# Side-chain substitutions in a minibinder against an ascorbate-specific EIIA component

The target is the ascorbate-specific PTS system EIIA component from Priestia.

Target sequence: MLIKLLSKNQRIMFEDKPITWVESIEKVSKPLLNESAIKESYVQKMIDNVNDLGPYIVIAPKIALAHARPEDGVNEMGLSLLVSKEPVKFSEKEEHNAQLIFALAATDSVSHLSLLSDLAQIFSDQANIDSLCELRTPEEVLQFISKCLGVVE

Starting binder sequence: RKMTYGNTEIDYDPETRKGTMFFRNVKGPDPKAPPFNALVHFAIEDGEWIIKSIYGYDLDGNEIELTKQERFKVKLLAVPVAPEVLLLR

A model of the two together, with the target as the first chain:
Amino acid sequence: MLIKLLSKNQRIMFEDKPITWVESIEKVSKPLLNESAIKESYVQKMIDNVNDLGPYIVIAPKIALAHARPEDGVNEMGLSLLVSKEPVKFSEKEEHNAQLIFALAATDSVSHLSLLSDLAQIFSDQANIDSLCELRTPEEVLQFISKCLGVVE
Amino acid sequence: RKMTYGNTEIDYDPETRKGTMFFRNVKGPDPKAPPFNALVHFAIEDGEWIIKSIYGYDLDGNEIELTKQERFKVKLLAVPVAPEVLLLR
Repeated sequence: MLIKLLSKNQRIMFEDKPITWVESIEKVSKPLLNESAIKESYVQKMIDNVNDLGPYIVIAPKIALAHARPEDGVNEMGLSLLVSKEPVKFSEKEEHNAQLIFALAATDSVSHLSLLSDLAQIFSDQANIDSLCELRTPEEVLQFISKCLGVVE
Repeated sequence: RKMTYGNTEIDYDPETRKGTMFFRNVKGPDPKAPPFNALVHFAIEDGEWIIKSIYGYDLDGNEIELTKQERFKVKLLAVPVAPEVLLLR
């Protein structure tokens, strides 16, 4: 499921400049907005959740998973990834820095469970997170993910 | 205070700012491994929602050791539920 969602046009993006965490969420959301998979209200709710709960979306060093509820503005299931060259700071603590920022849109509570298994298989190992941060093209990212999951492209 | 969100039971004490999320019948990333239950302890400290610990149980209620991949999937299940705690404040 992970490869299928990220193989869609423009779902893997790169940023070379330092950006704020708000900017990172806005940027990673853009492909999903452009295809109407999510509404603007979904993007705002993802930002509001971080303001209300702190940087809870930083799920491991260097990786964040931005999300909100389907009711907050999801039309279609989708996933996009931003690979940032410079750390995006979600708080003053270094442990809340991220260079991989995903935006996840799920239409219900069950349809994305296979995706969570794929993410867990890859990103439970910090070395895989660190390696992904060094990649610079969508093809490199997709090839790396395919290798980690043992999937033939 | 208690609520159910989907297949998750949330218990939160706003006085101590501590709570739990209990996930039933979790299927791990390895399809050959048996399903398990998971208990996530969380707190809100200085305005931040944080996971304090994750415990795994077999379906008979015995505590088990979760793999790294299983623990990570439990995190991925818990994080999207965190905003629901704001309804219990």

All structures and effects on binding described here come from computed models of the complex, and none is measured.

Step 1. The predicted binding outlook for K73M+V79A, both in the binder's helix, is negative. Met73 packs against target Ser117 and Ala120, but lacks the lysine's hydrogen bond to Ser117 and its contact with Leu116. Binder Ala79 makes a backbone hydrogen bond to target His67 while giving up the valine's packing against Tyr56 and His67. Either loss could be responsible, and the starting design remains the current lead.

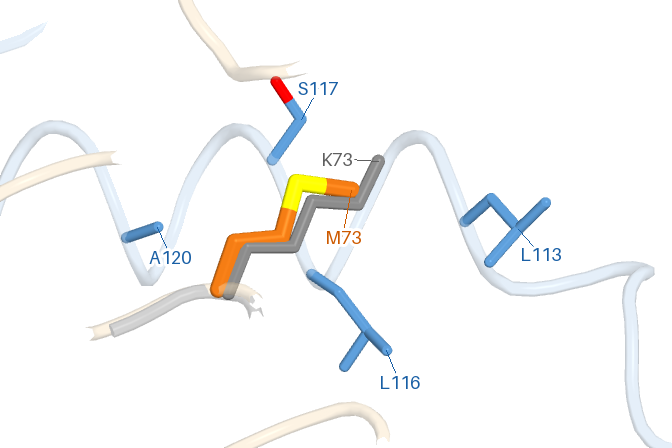
K73M beside target Leu113, Leu116, Ser117 and Ala120, with the old side chain in gray, the new one in orange and target residues in blue. Throughout, dashed lines are the polar contacts of just the one model drawn; a bond that most other predictions lack is treated as absent in the text.

Step 2. Introduced into the binder's helix, L77I leaves the predicted affinity about the same. Leu77 rests against target Leu116, whereas the β-branched isoleucine only grazes it, and binder Lys68 loses its contact with target Ser124. Neither contact appears to contribute much in this setting. The substitution is not retained.

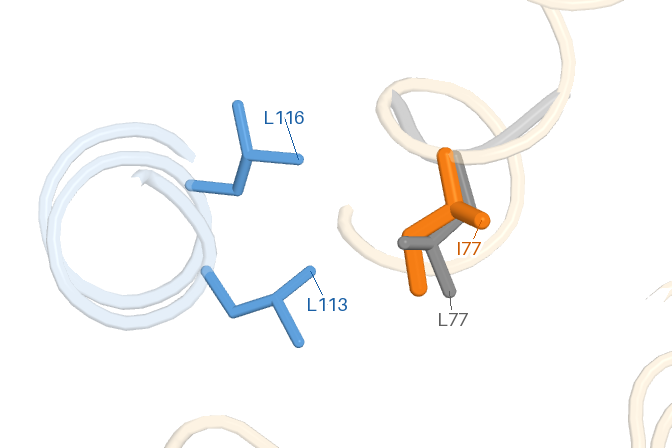
L77I with target Leu113 and Leu116.

Step 3. Our model estimates that L76Y greatly diminishes binding. Leu76, midway along the binder's helix, sits among target Ile59, Leu116, Leu119 and Ala120. Tyrosine reaches target Leu65 but loses Ala120, and binder Gln69 no longer packs against target Gln121. A rigid ring with a polar hydroxyl probably fits this aliphatic hollow poorly, and Leu76 stays.

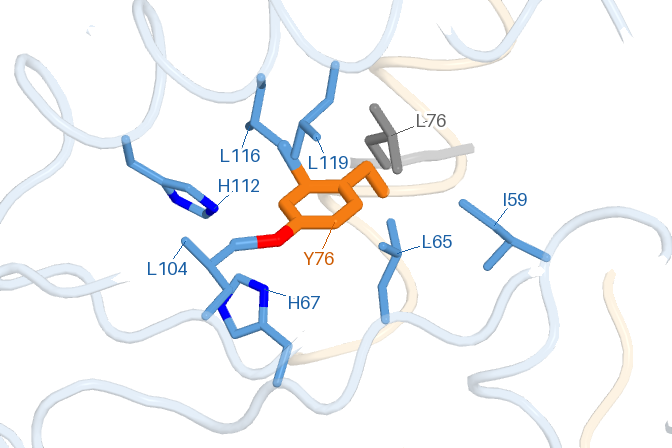
L76Y among target Ile59, Leu65, Leu116, Leu119 and neighboring residues.

Step 4. With K68H, the modelled complex seems about as tightly bound as before. Lys68, early in the binder's helix, lies against target Ser124. Histidine keeps that contact and adds a hydrogen bond to the serine's backbone, while binder Gln69 loses its packing against target Gln121. The extra bond brings no evident net benefit, and the current lead is unchanged.

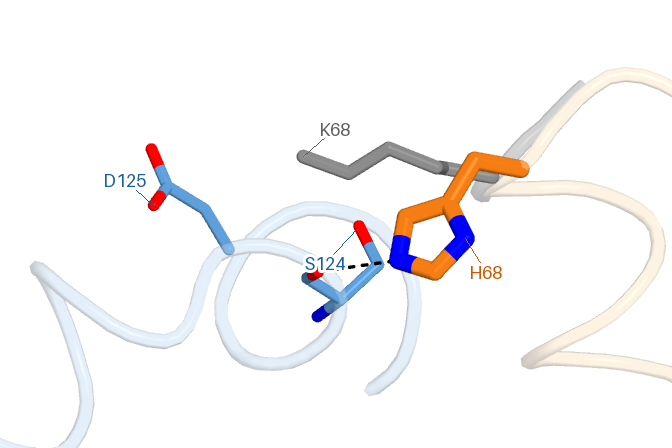
K68H near target Ser124 and Asp125.

Step 5. The net prediction for V79D+A82R is far poorer binding. In the current lead, both helix positions pack against target Tyr56. Asp79 hydrogen-bonds to target His67 but leaves Tyr56, and Arg82 finds no stable partner. Binder Glu48 and Trp49 also lose their packing against target Pro55, Leu53 and Tyr56. Two charged groups plausibly disrupt the nonpolar fit around the tyrosine, although their effects cannot be separated. Both are discarded.

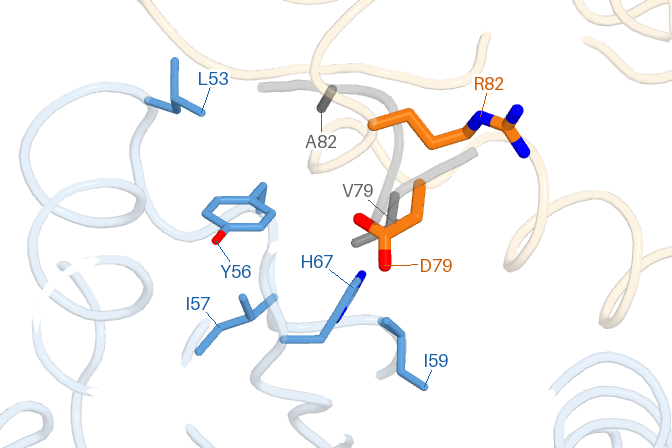
V79D+A82R with target Leu53, Tyr56, Ile57, Ile59 and His67.

Step 6. For W49F+E84Y, the computed binding outlook is positive. On the binder's fifth strand, Phe49 preserves the tryptophan's backbone hydrogen bond with target Leu53 and its packing against Leu53 and Tyr56. In the helix, Tyr84 replaces a salt bridge to target Arg69 with packing against Arg69 and Glu71 and a hydrogen bond to Glu71. Binder Pro83 also gains contact with that arginine. The contacts change more at position 84, but neither substitution is tested alone. Both enter the current lead.

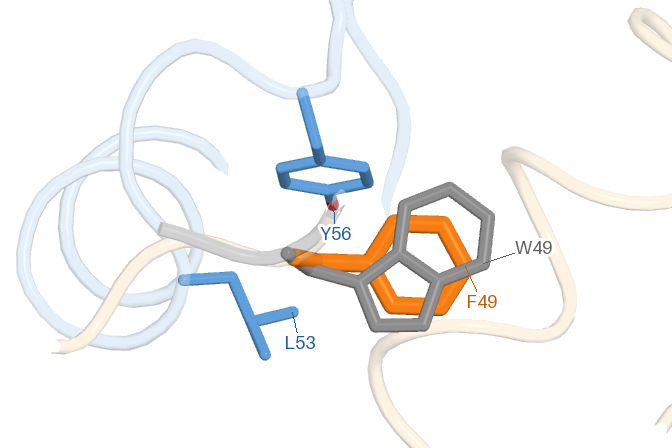
W49F beside target Leu53 and Tyr56.

Step 7. Placed in this new background, L77M gives an improved predicted affinity. Binder Leu77 packs only against target Leu116, while methionine reaches both Leu113 and Leu116, one turn apart on a target helix. A longer, unbranched side chain seems to span the two leucines better than either leucine or the isoleucine of step 2. Met77 is carried forward.

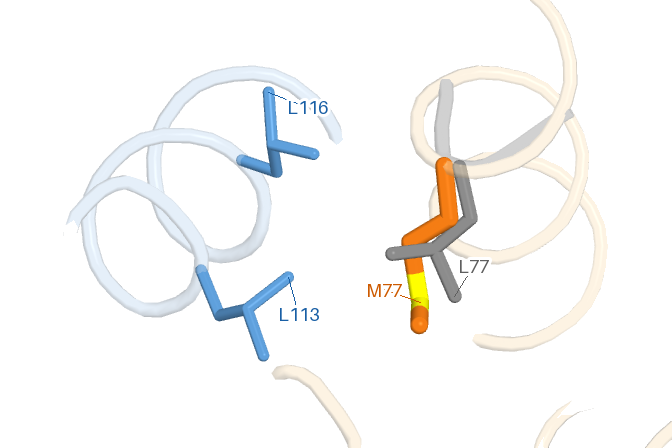
L77M with target Leu113 and Leu116.

Step 8. By our model's estimate, Q69W+A82I sharply weakens binding. Binder Trp69 packs against target Gln121 and Ser124 but loses the glutamine's hydrogen bond to the Gln121 backbone. Binder Ile82 touches target Tyr56, as alanine does. Elsewhere, the current lead's hydrogen bonds from Lys68 and Lys73 to the backbones of target Ser124 and Leu113 disappear. Added bulk toward either end of the binder's helix may shift how it sits, and the pair is dropped.

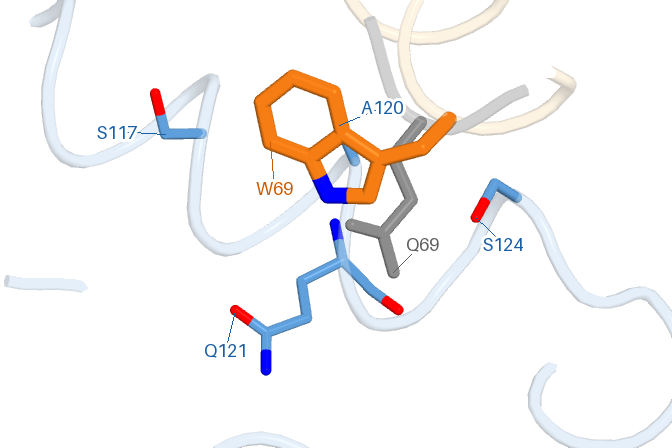
Q69W near target Ser117, Ala120, Gln121 and Ser124.

Step 9. With Q69E, the complex is predicted to be about as tightly bound as with the current lead. Glutamate cannot donate the hydrogen bond to the backbone of target Gln121 and only brushes Ala120 and Ser124. Binder Lys68 also loses its hold on target Ser124. These polar contacts therefore look dispensable, which suggests that their loss alone does not explain step 8. Gln69 is kept.

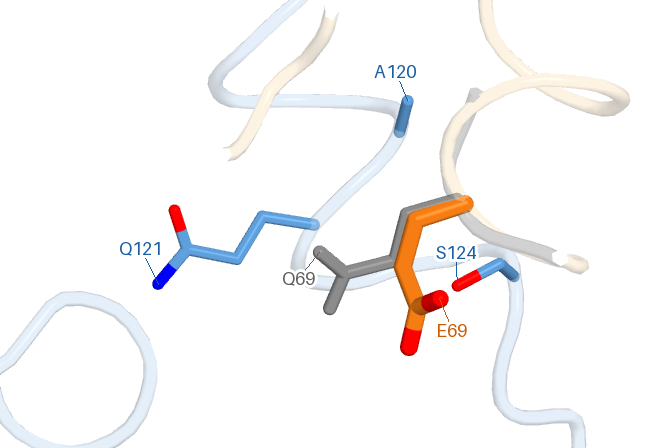
Q69E near target Ala120, Gln121 and Ser124.

Step 10. On balance, K73Y+M77L leaves predicted binding essentially unaffected. Binder Tyr73 gives up the lysine's hydrogen bonds to target Leu113 and Ser117, but keeps packing against Leu116 and Ser117 and adds Ala120. The restored binder Leu77 makes only marginal contact with target Leu113 and Leu116. Because this reverses the favorable substitution of step 7, the tyrosine may be compensating, although it is not tested alone. The current lead keeps Lys73 and Met77.

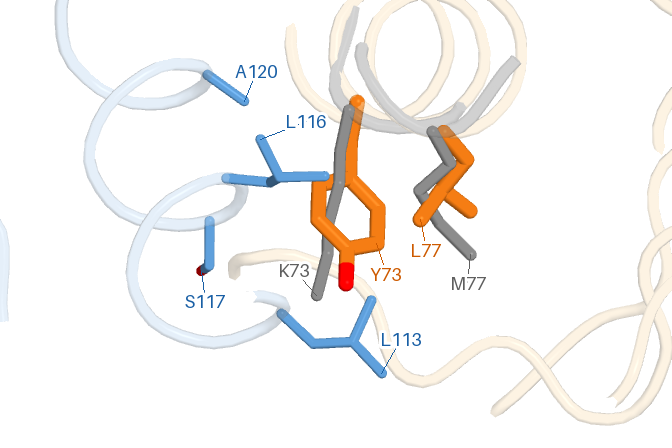
K73Y+M77L alongside target Leu113, Leu116, Ser117 and Ala120.

Step 11. The modelled binding outlook for P80M is positive. Pro80, in the binder's helix, touches only target His67. Methionine keeps that contact and extends to target Leu65 and Leu104, both on strands, and to the helical His112 and Leu116. Filling this largely nonpolar pocket apparently outweighs the packing lost nearby, including that between binder Met77 and target Leu116. Removing a proline may also ease the helix. Met80 joins the current lead.

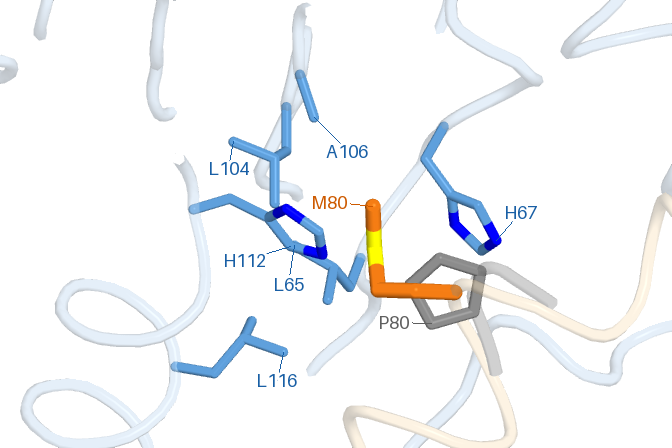
P80M among target Leu65, His67, Leu104, Ala106, His112 and Leu116.

Step 12. Introduced into the binder's fifth strand, E48V conserves the expected affinity. Glu48 lies against Gly54 and Pro55 in a target loop, and valine retains only the Gly54 contact. Since the glutamate forms no salt bridge with the target, neither its charge nor its extra reach appears important. The substitution is not adopted.

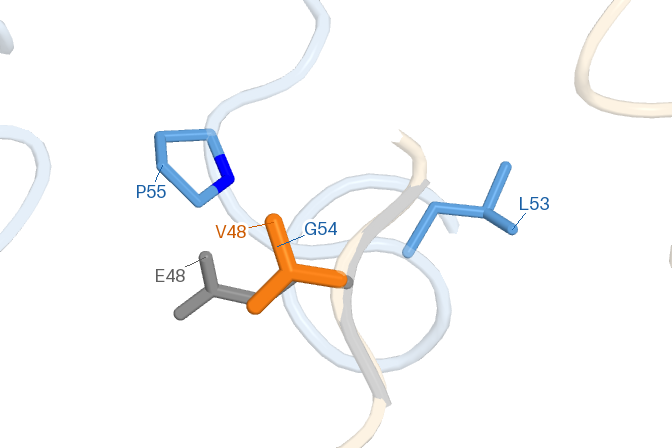
E48V beside target Leu53, Gly54 and Pro55.

Step 13. Our model estimates that G47N does not appreciably change binding. Gly47, in the binder loop before the fifth strand, sits at the fringe of target Asp52, Leu53 and Gly54. With asparagine, a hydrogen bond forms between the binder's backbone and that of target Gly54. Such a peripheral bond may do little more than replace one to water, and Gly47 stays.

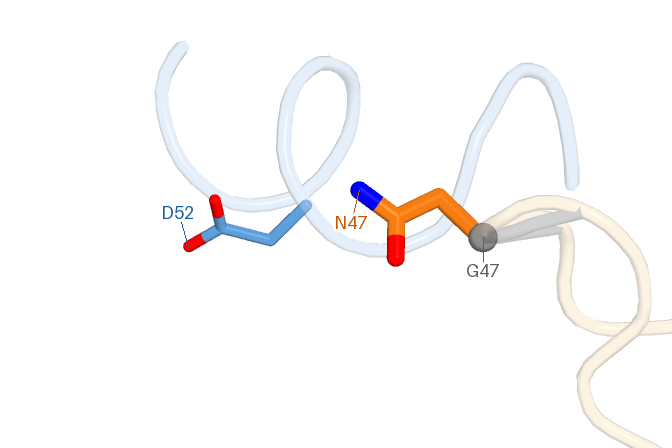
G47N near target Asp52.

Step 14. With P29L+K73I, the computed complex seems more loosely bound. Leu29, in a binder loop, keeps the proline's contact with target Ser117 and adds Gln121. Binder Ile73 packs against target Ser117 and Ala120, but loses Leu116 and the hydrogen bonds to Leu113 and Ser117. Binder Gln69 and Leu76 also disengage from target Gln121 and Leu119, respectively. The resemblance to step 1 points toward position 73, though a second substitution is present each time. Neither is kept.

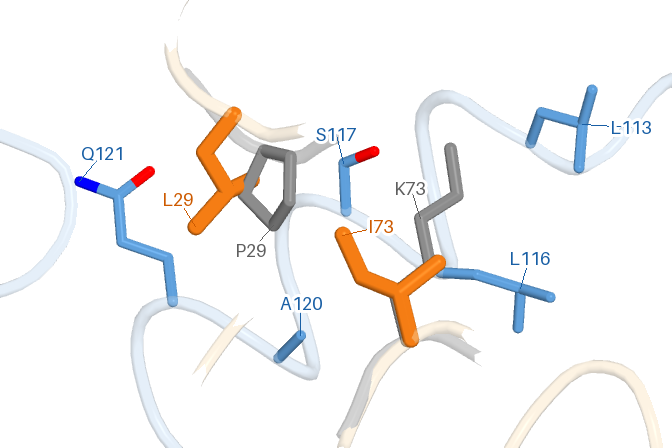
P29L+K73I with target Leu113, Leu116, Ser117, Ala120 and Gln121.

Step 15. The overall prediction for G47D is that binding is unaffected. Like glycine, aspartate in this binder loop only skims target Asp52, Leu53 and Gly54. Its charge carries no evident penalty near Asp52, perhaps because the side chain remains in solvent. The current lead is unchanged.

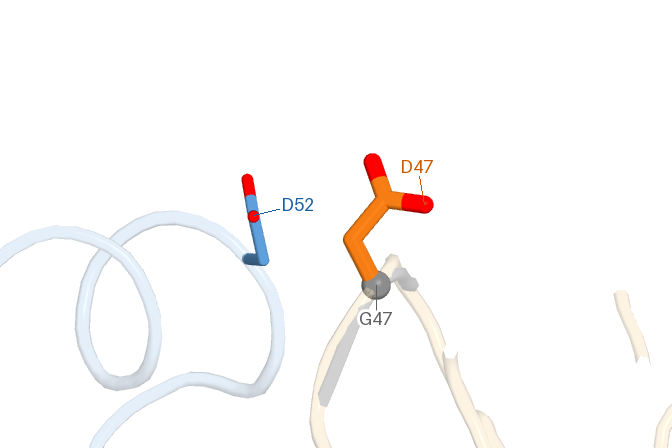
G47D near target Asp52.

Step 16. For M80I, the predicted binding outlook is neutral. Binder Ile80 contacts the same target residues as methionine: Leu65, His67, Leu104, His112 and Leu116. The benefit in step 11 thus seems to need a suitably sized hydrophobic residue in place of proline, with no special role for sulfur. Met80 is retained.

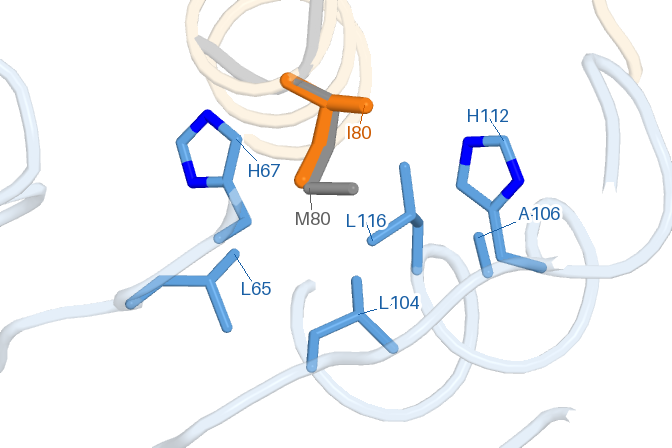
M80I among target Leu65, His67, Leu104, Ala106, His112 and Leu116.

Step 17. Introduced into the binder's helix, Q69N+K75L gives a computed affinity close to that of the current lead. The shorter Asn69 leaves target Gln121 and hydrogen-bonds to Ser124 instead. Binder Leu75 still packs against target Ile59 but cannot make the lysine's hydrogen bond to its backbone. Unless the two effects cancel, neither original bond matters greatly. The pair is not carried forward.

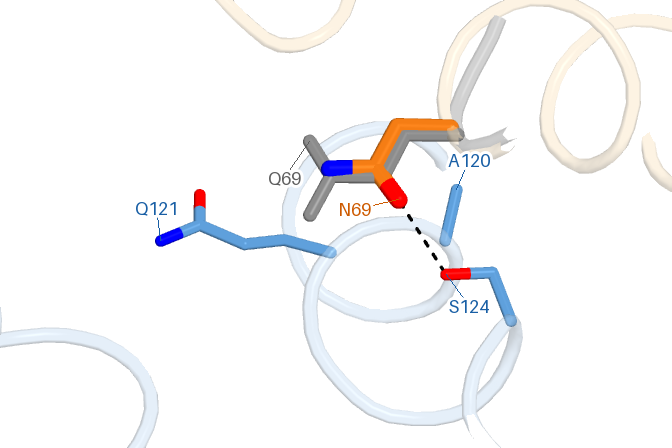
Q69N near target Ala120, Gln121 and Ser124.

The best design overall is the one reached in step 11. It carries W49F+L77M+P80M+E84Y, has a confidently modelled interface and is predicted to bind far better than the starting design.

Final binder sequence: RKMTYGNTEIDYDPETRKGTMFFRNVKGPDPKAPPFNALVHFAIEDGEFIIKSIYGYDLDGNEIELTKQERFKVKLMAVMVAPYVLLLR

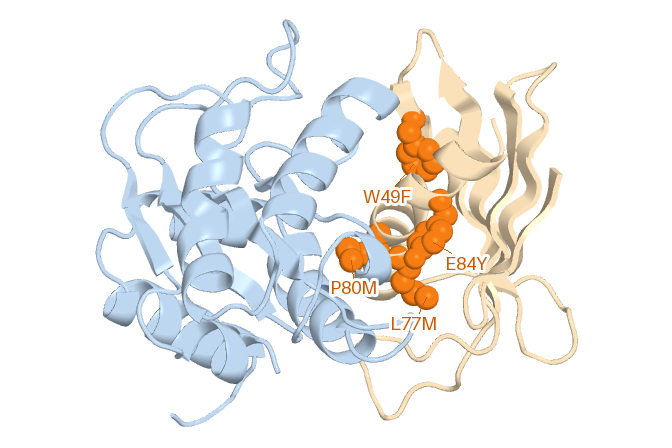
The final complex, with the target in pale blue, the binder in pale orange and the side chains that differ from the start as orange spheres.

The predictions favor a binder that lays a helix along the target's nonpolar surface and covers it with well-fitted hydrophobic side chains. Binder Phe72, which is never varied, contacts target Ile59, Ala60, Ala120, Phe123 and Ser124. Next to it, position 76 strongly favors leucine over tyrosine. The two gains traceable to single substitutions both extend nonpolar contact: methionine at binder position 77 reaches target Leu113, and methionine at 80 enters the pocket around target Leu65, Leu104 and His112, where isoleucine serves about equally well.

Toward the far end of the helix, the models favor binder Val79 and a small Ala82 against target Tyr56. They also favor, as a pair, binder Phe49 against target Leu53 and Tyr56 and binder Tyr84 against target Arg69 and Glu71. Binder position 73 appears to suit a side chain that maintains contact with target Leu116, as lysine and tyrosine do.

Besides tyrosine at 76, the predictions argue against charged residues at binder positions 79 and 82, added bulk at 69 and 82, alanine at 79, and methionine or isoleucine at 73, although each of these further warnings rests on paired substitutions. Positions 47, 48 and 68 tolerate the replacements tried, as do 69 and 75 when the change in size is modest, and new hydrogen bonds in these places bring no predicted gain.